Binder substitutions and predicted binding to Elongin-B

The target was Elongin-B: MDVFLMVRRKNVTLFLDAKESTTVIELKKIIKGILKKNLDEILLYKDNQQIDETKTLGDVGYTSVTAKAQAPATIGLVFKQDDGTFEPLEITELSTPPDLPEVMKPQETAASHAQECN

The starting minibinder was: SSEEYRREQVRVHAQAVRAQVRLNMLIYKFDEEPSPETRRKIERAKRRIMRLRRKYYVLSKKLGTPIPQYFLEFVYSQ

The two are predicted to dock like this:
């Protein structure tokens, strides 16, 4: 019944869970709140086709069998541009495995986040 | 064995996904109702995600499998 999703735009990925019975418009409300956008500033895609917002995730083809935590399903995301048109859908794919990044090694540097507390 | 490493890799991936889902919901809560308590939960969640990423990286190197870009770089508050 739970579905695990990757909402992806270019090199950005937002991980969410929902229900098969969750409507696409409800999912948009969560996404817009996290990304600080308006509902009319985002569109959601499945396989390069814009998703009908009145349908449920299950109706569109996202099920608990195909959208698992170990293999989340992808939802494409596009933003409205400054000129009022929507950008094309672009998702960055897998890259060659790099050497271990310094960000992954020195997690103690997370203390620098503390100096910007709000 | 390779089977054990593969099973652990799948499990750690799922744990990282669940942890990232939790972090996103905590950030959402903090933006609606800021509190030091929620801020501390966010910082703990970030540290847990980084530990899980490191574990996944080590397992992937042992197995010779690619690492998805989204697992190396994930959404933070920008």
């Amino acid at each position: 019944m739970d579905v695990f999703l990757m909402v992806r735009r270019k090199n950005v990925t937002l991980f969410l869970d929902a229900k098969e019975s969750t409507t696409v418009i409800e999912l948009k409300k969560i996404i817009k709140g996290i990304l600080k956008k308006n509902l009319d500033e985002i569109l959601l895609y499945k396989d390069n086709q814009q998703i009908d917002e009145t349908k449920t995730l299950g109706d569109v083809g996202y099920t608990s069998v195909t959208a698992k935590a170990q293999a989340p399903a992808t939802i494409g995301l596009v933003f409205k541009q400054d000129d009022g048109t929507f950008e094309p859908l672009e998702i960055t794919e897998l890259s060659t495995p790099p050497d271990l990044p310094e960000v992954m090694k020195p997690q103690e540097t997370a203390a620098s986040h503390a100096q910007e507390c709000n | 064995s390779s089977e054990e490493y593969r099973r652990e890799q799948v499990r750690v991936h799922a744990q990282a996904v669940r942890a990232q889902v939790r972090l996103n919901m905590l950030i959402y809560k903090f933006d609606e109702e800021p509190s030091p308590e929620t801020r501390r939960k966010i910082e703990r969640a970030k540290r847990r995600i980084m530990r899980l990423r490191r574990k996944y990286y080590v397992l992937s190197k042992k197995l010779g499998t690619p690492i998805p870009q989204y697992f190396l770089e994930f959404v933070y508050s920008q």

All structures and binding outcomes described here were computed, and none was measured.

The first variant combined Met50Glu and Tyr70Glu in the binder, and predicted binding was essentially unchanged. In helix 2, Met50 had rested against target Met104, a contact that glutamate did not maintain. In helix 3, Glu70 still reached target Thr13 and Phe15 but lost the tyrosine's contact with Met6. The contacts did not explain why these losses were tolerated. The starting design remained the parent sequence, the one on which further substitutions were made.

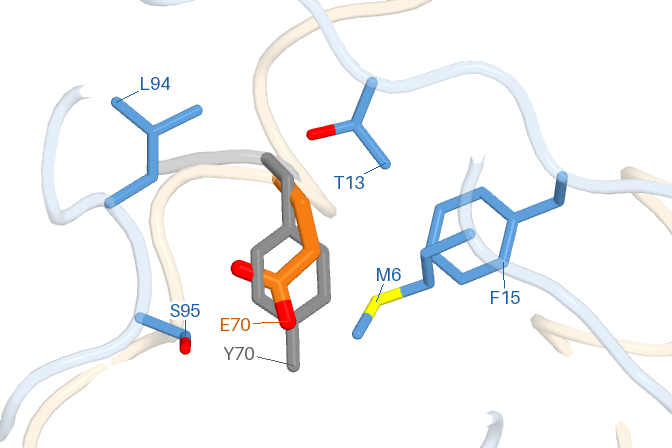
Tyr70Glu is shown with the old side chain in gray, the new one in orange, and target residues including Met6, Thr13 and Phe15 in blue. Throughout, dashed lines are the polar contacts of just the one model drawn; some don't hold up in repeat predictions, and the text doesn't count them.

Gln20Arg, Asp31Glu, Arg54Gln and Phe74Ile together left predicted binding about the same. Arg20 lay against target Phe15 as the glutamine had, while Glu31 gave up the aspartate's salt bridge to target Lys36. Binder position 54 only grazed the target before and after, and position 74 had no lasting contact. None of these substitutions was kept.

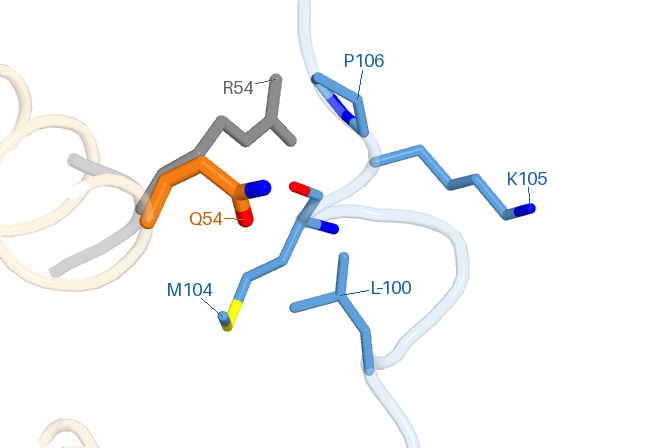
Arg54Gln is shown with target Leu100, Met104, Lys105 and Pro106.

The pairing of Val21Thr with Ile67Pro was predicted to destabilize the complex. Val21, in helix 1 of the binder, had sat against target Phe15, Leu16 and Asp17, whereas the binder's loop residue Ile67 was peripheral. The variant could not be placed reliably on the target. A hydroxyl in a largely nonpolar contact may have been costly, or proline may have distorted the loop. The parent sequence was retained.

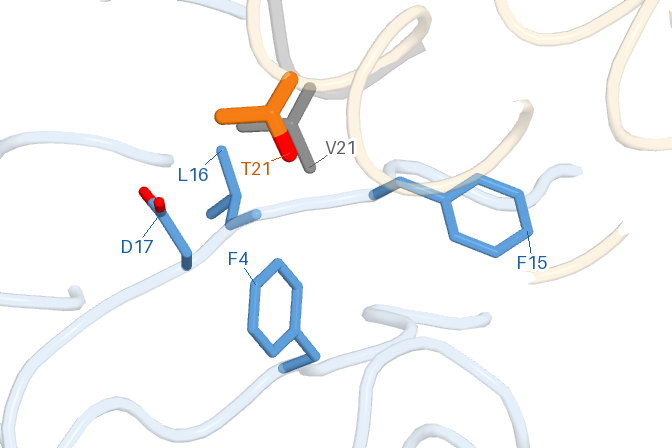
Val21Thr is overlaid on the parent pose beside target Phe4, Phe15, Leu16 and Asp17.

With Ala14Glu, Arg18Gly, Asn24Leu and Val75Leu, predicted binding was reduced, and the set was dropped. No dependable binding mode emerged, leaving only the old contacts as clues. Binder Asn24 had formed a hydrogen bond to the backbone of target Phe15, which a leucine side chain cannot do. Glycine also removed the side chain through which Arg18 met target Phe4 and Ala69, and might have loosened helix 1. No single substitution could be blamed.

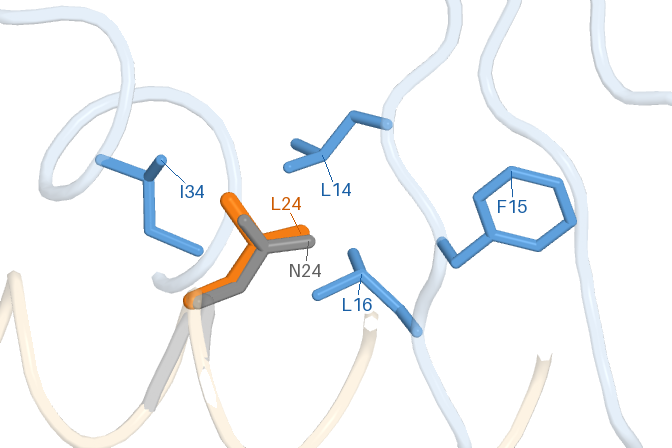
Asn24Leu is overlaid on the parent pose near target Leu14, Phe15, Leu16 and Ile34.

Tyr70Glu on its own was predicted to destabilize the complex and was not adopted. The binder's tyrosine had covered target Met6, Thr13 and Phe15, and without it the binder's placement became uncertain. A carboxylate is plausibly a poor match for that mostly nonpolar patch. However, the same substitution had been tolerated alongside Met50Glu, a difference the contacts left unexplained.

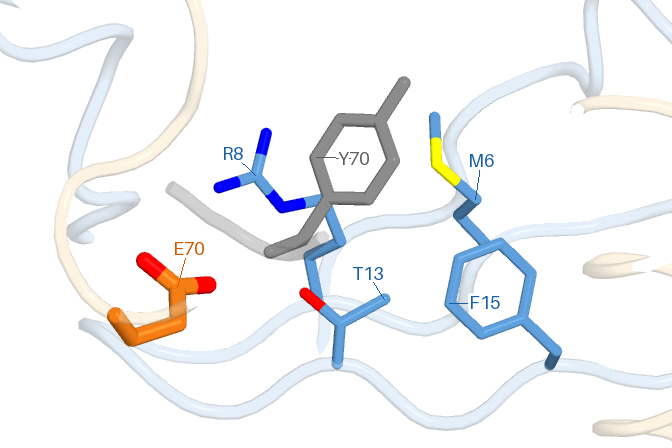
Tyr70Glu is overlaid on the parent pose with target Met6, Arg8, Thr13 and Phe15.

The single substitution Asp31Asn, in helix 1, greatly improved predicted binding. The aspartate's salt bridge with target Lys36 gave way to hydrogen bonding with the backbone of target Gly33 and Ile34. Asparagine is about the size of aspartate, but its amide can donate hydrogen bonds, which probably suited the backbone carbonyls exposed at the end of this target helix. This variant became the parent sequence.

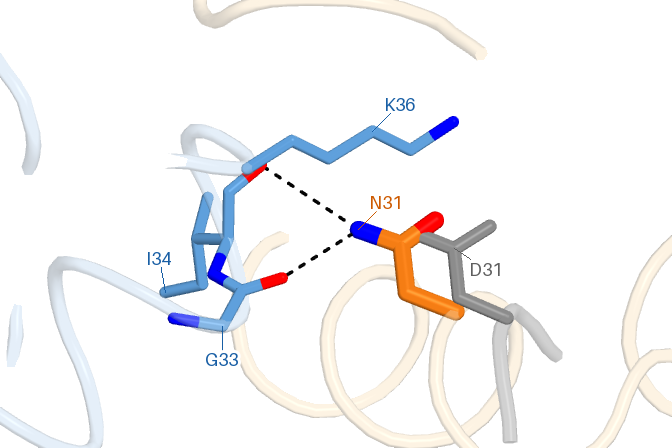
Asp31Asn is shown beside target Gly33, Ile34 and Lys36.

A variant carrying Ala14Ser, Val21Asn, Ile27Val and Met50Gln was predicted to destabilize the complex strongly. Binder Asn21 gained hydrogen bonds to target Asp17 but lost the valine's contacts with Phe4 and Phe15, and Ser14 only brushed target Ala69 and Gln70. Binder positions 27 and 50 had little or no contact either way. The new polar bonds may have failed to repay the lost nonpolar packing, in line with the earlier variant containing Val21Thr, though neither isolated that position. The parent sequence stood.

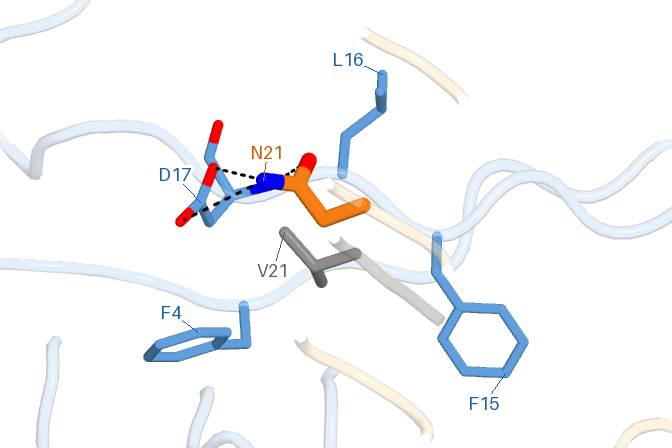
Val21Asn is shown among target Phe4, Phe15, Leu16 and Asp17.

Tyr76Trp, in helix 3, made no appreciable difference to predicted binding. The tyrosine had only skimmed target Ile34, and the larger ring found no steady partner. The binder shifted, and its Val75 lost contact with target Leu14. Tyrosine was kept.

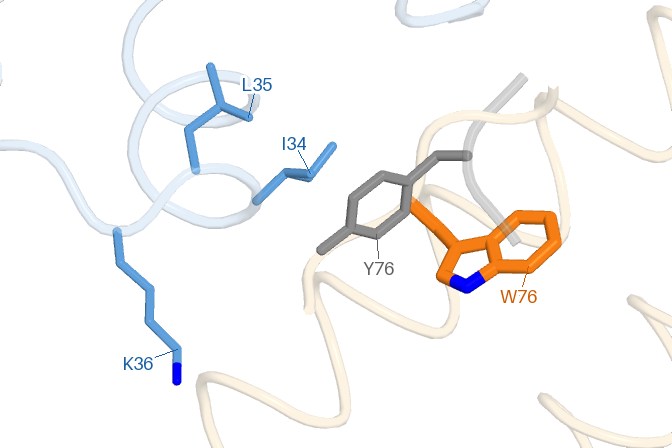
Tyr76Trp is shown with target Ile34, Leu35 and Lys36.

After Tyr28Phe, in helix 1, predicted binding was effectively unchanged. Both rings lay against target Ile30, Gly33 and Ile34, suggesting that the hydroxyl added little on this nonpolar surface. The parent sequence stayed as it was.

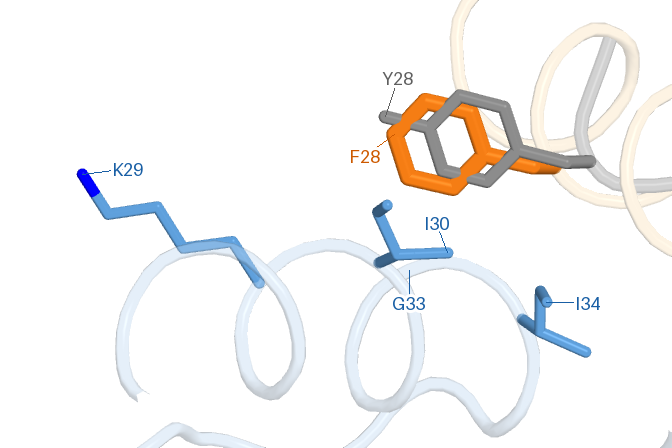
Tyr28Phe is shown against target Lys29, Ile30, Gly33 and Ile34.

Together, His13Lys, Ala14Glu, Tyr28Phe and Leu72Phe were predicted to stabilize the complex. Binder Phe72 reached target Pro98 and Val103, where leucine had only grazed Leu100. Glu14 and Phe28 kept their predecessors' contacts, and Lys13 remained marginal. The binder also moved, bringing its Pro68 against target Leu94 and its Gln69 into a hydrogen bond with the backbone of target Asn11. Closer engagement of these target loops may have helped, but the gain belonged to the whole set, which entered the parent sequence.

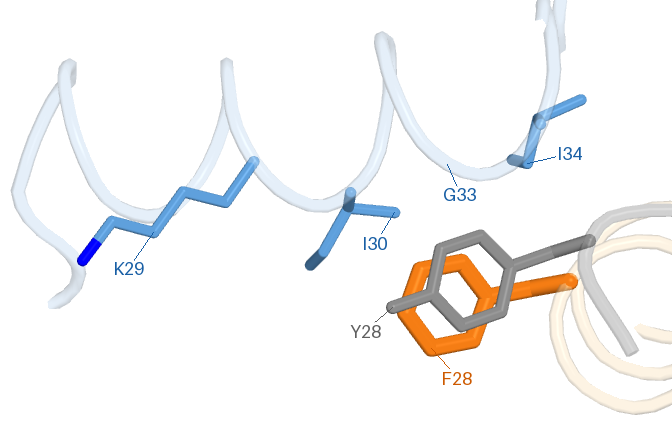
Tyr28Phe, one substitution of this set, is shown with target Lys29, Ile30, Gly33 and Ile34.

The reversion Lys13His left predicted binding much as it was. Either residue made only glancing contact with target Gln70, so lysine was probably not essential to the preceding gain. The binder shifted and lost both the Pro68 contact and the Gln69 hydrogen bond, suggesting that these were dispensable too. Lys13 stayed in the parent sequence.

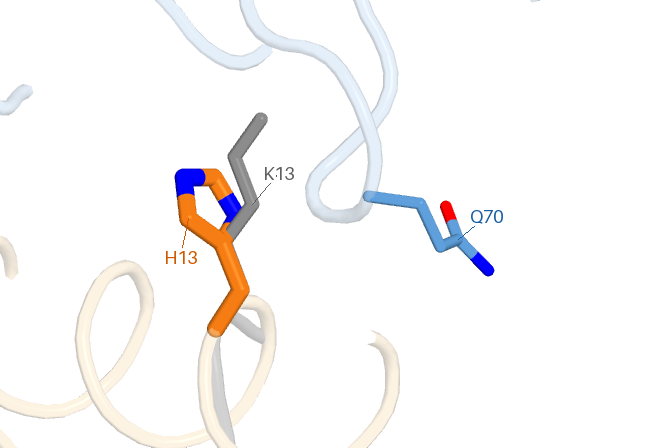
Lys13His is shown next to target Gln70.

Val17Trp combined with Asn24Val sharply reduced predicted binding, and no trustworthy arrangement of the complex was obtained. In binder helix 1, Val17 had fitted among target Phe15, Ala69 and Pro72, where tryptophan may have been too bulky. Val24, like the earlier leucine, could not supply the asparagine's hydrogen bond to the backbone of target Phe15. Either change could have been responsible, and both were discarded.

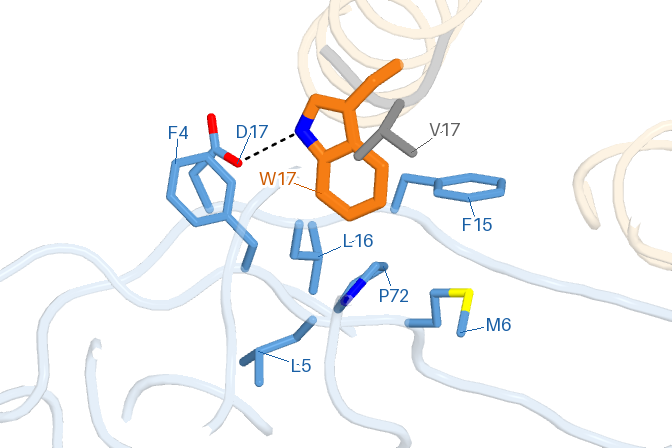
Val17Trp is shown with target residues including Phe4, Met6, Phe15 and Pro72.

Arg53Leu with Phe72Leu improved predicted binding. Binder Leu53, in helix 2, only brushed target Met104, while Leu72 settled against that methionine in place of the phenylalanine's contacts with Pro98 and Val103. As the binder repositioned, its Glu73 formed a salt bridge with target Arg8, its Lys13 met target Gln70, and its Gln69 moved from target Asn11 to Leu94, which binder Pro68 no longer touched. The benefit may therefore have come from the overall fit more than from either leucine. Both substitutions were carried forward.

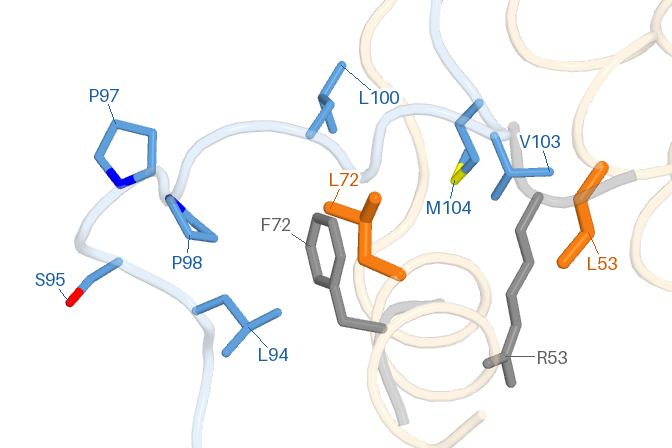
Phe72Leu and Arg53Leu are shown with target residues including Pro98, Leu100, Val103 and Met104.

When Phe28Leu and Ile67Met were introduced, predicted binding held about level. Binder Leu28 retained target Gly33 and Ile34 but no longer reached Ile30, and loop position 67 stayed at the fringe of target Met104. A smaller nonpolar side chain thus seemed adequate at position 28, though the parent sequence was not replaced.

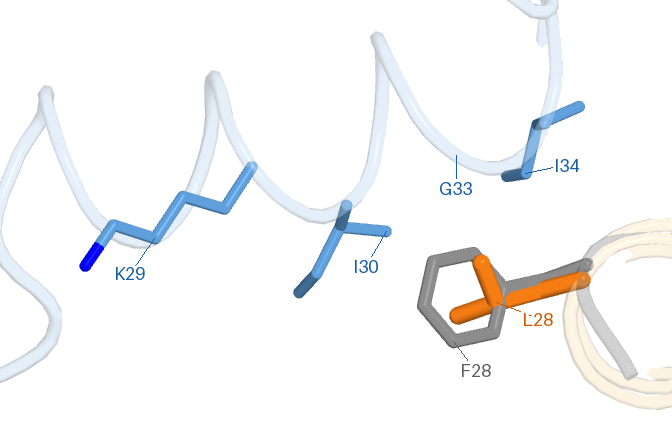
Phe28Leu is shown beside target Lys29, Ile30, Gly33 and Ile34.

The combination of Glu14Ser, Gln20Met, Tyr70Asn and Tyr76Ile was predicted to destabilize the complex severely. Binder Asn70 lost the tyrosine's packing against target Met6, Thr13 and Phe15, and Ile76 lost the contacts that Tyr76 had by then made with target Leu94, Pro98 and Pro101. Ser14 loosened from target Ala69 and Gln70, while Met20 kept Phe15. Binder Glu73 also lost its salt bridge and its hydrogen bond to the backbone of target Thr13. Removing both rings probably undermined helix 3's hold, despite some new packing elsewhere. The variant was set aside.

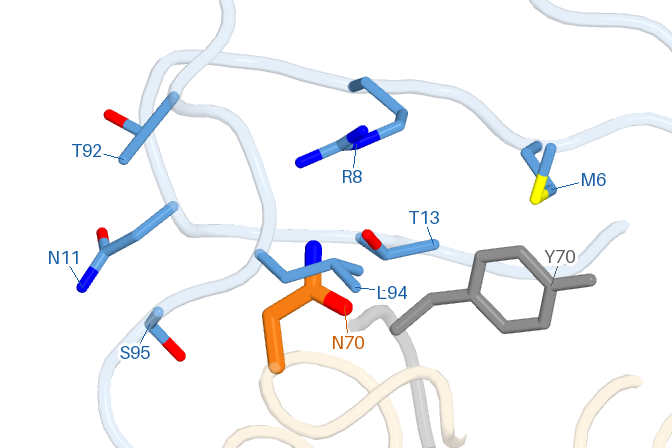
Tyr70Asn is shown with target residues including Met6, Arg8, Thr13 and Leu94.

With Tyr57Ile and Tyr70Arg, predicted binding was greatly reduced. Binder Arg70 still covered target Met6, Thr13 and Phe15, but it placed a positive charge near target Arg8, whose salt bridge with binder Glu73 disappeared. Repulsion was a plausible cause. However, Ile57 also lost target Pro106 and binder Lys13 let go of target Gln70, so the cost may have been shared. Neither substitution was kept.

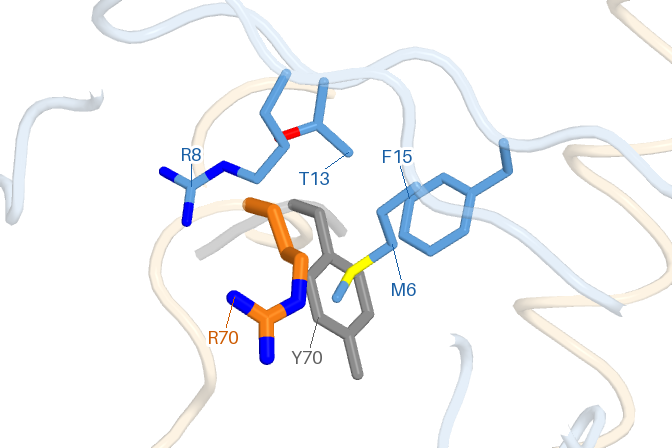
Tyr70Arg is shown with target Met6, Arg8, Thr13 and Phe15.

Arg18Gly, Ile27Leu, Leu53Ala and Tyr70Phe together were predicted to destabilize the complex markedly, and the binder's position could not be established. Binder Ile27 and Leu53 had been peripheral, and Phe70 preserved the ring while dropping the hydroxyl. Arg18Gly, also present in an earlier unfavorable set, was a reasonable suspect because it removed the side chain lying on target Phe4 and Ala69, but it was never tested alone. The parent sequence was retained.

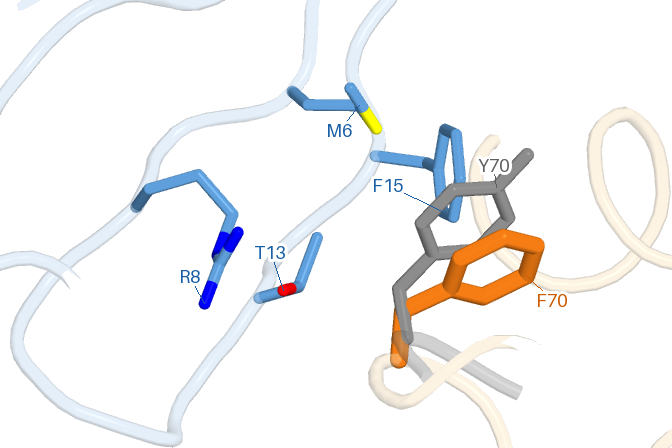
Tyr70Phe is overlaid on the parent pose beside target Met6, Arg8, Thr13 and Phe15.

The best design overall carried His13Lys, Ala14Glu, Tyr28Phe, Asp31Asn and Arg53Leu, with position 72 back at leucine, and its predicted binding was greatly improved over the start. Its sequence was: SSEEYRREQVRVKEQAVRAQVRLNMLIFKFNEEPSPETRRKIERAKRRIMRLLRKYYVLSKKLGTPIPQYFLEFVYSQ

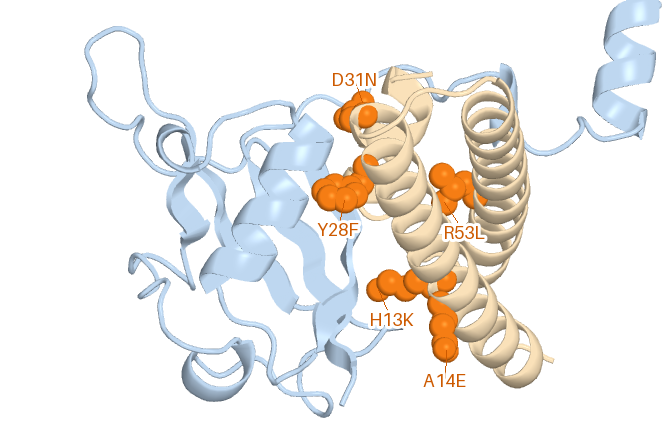
The final complex is shown with the target in pale blue, the binder in pale orange, and side chains that differ from the start as orange spheres.

In this confidently modelled complex, binder helix 1 carried much of the interface. The predictions favored compact nonpolar residues at binder positions 17 and 21 around target Phe15, Arg18 against target Phe4 and Ala69, and Asn24 bonded to the target backbone, although these preferences came from combined substitutions. Position 28 accepted an aromatic ring or leucine against target Gly33 and Ile34. The clearest single preference was for asparagine at position 31, a neutral amide able to bond to the backbone of those same residues.

On the binder's other helices, the predictions favored Tyr57 and Leu72 near target Met104, Tyr76 against the target's proline-rich loop, Tyr70 over target Met6, Thr13 and Phe15, and acidic Glu73 opposite target Arg8. They disfavored variants with great bulk at binder position 17, glycine at 18, polar residues at 21 or aliphatic ones at 24. Most variants that replaced Tyr70 also fared poorly, including the one that brought a positive charge close to target Arg8.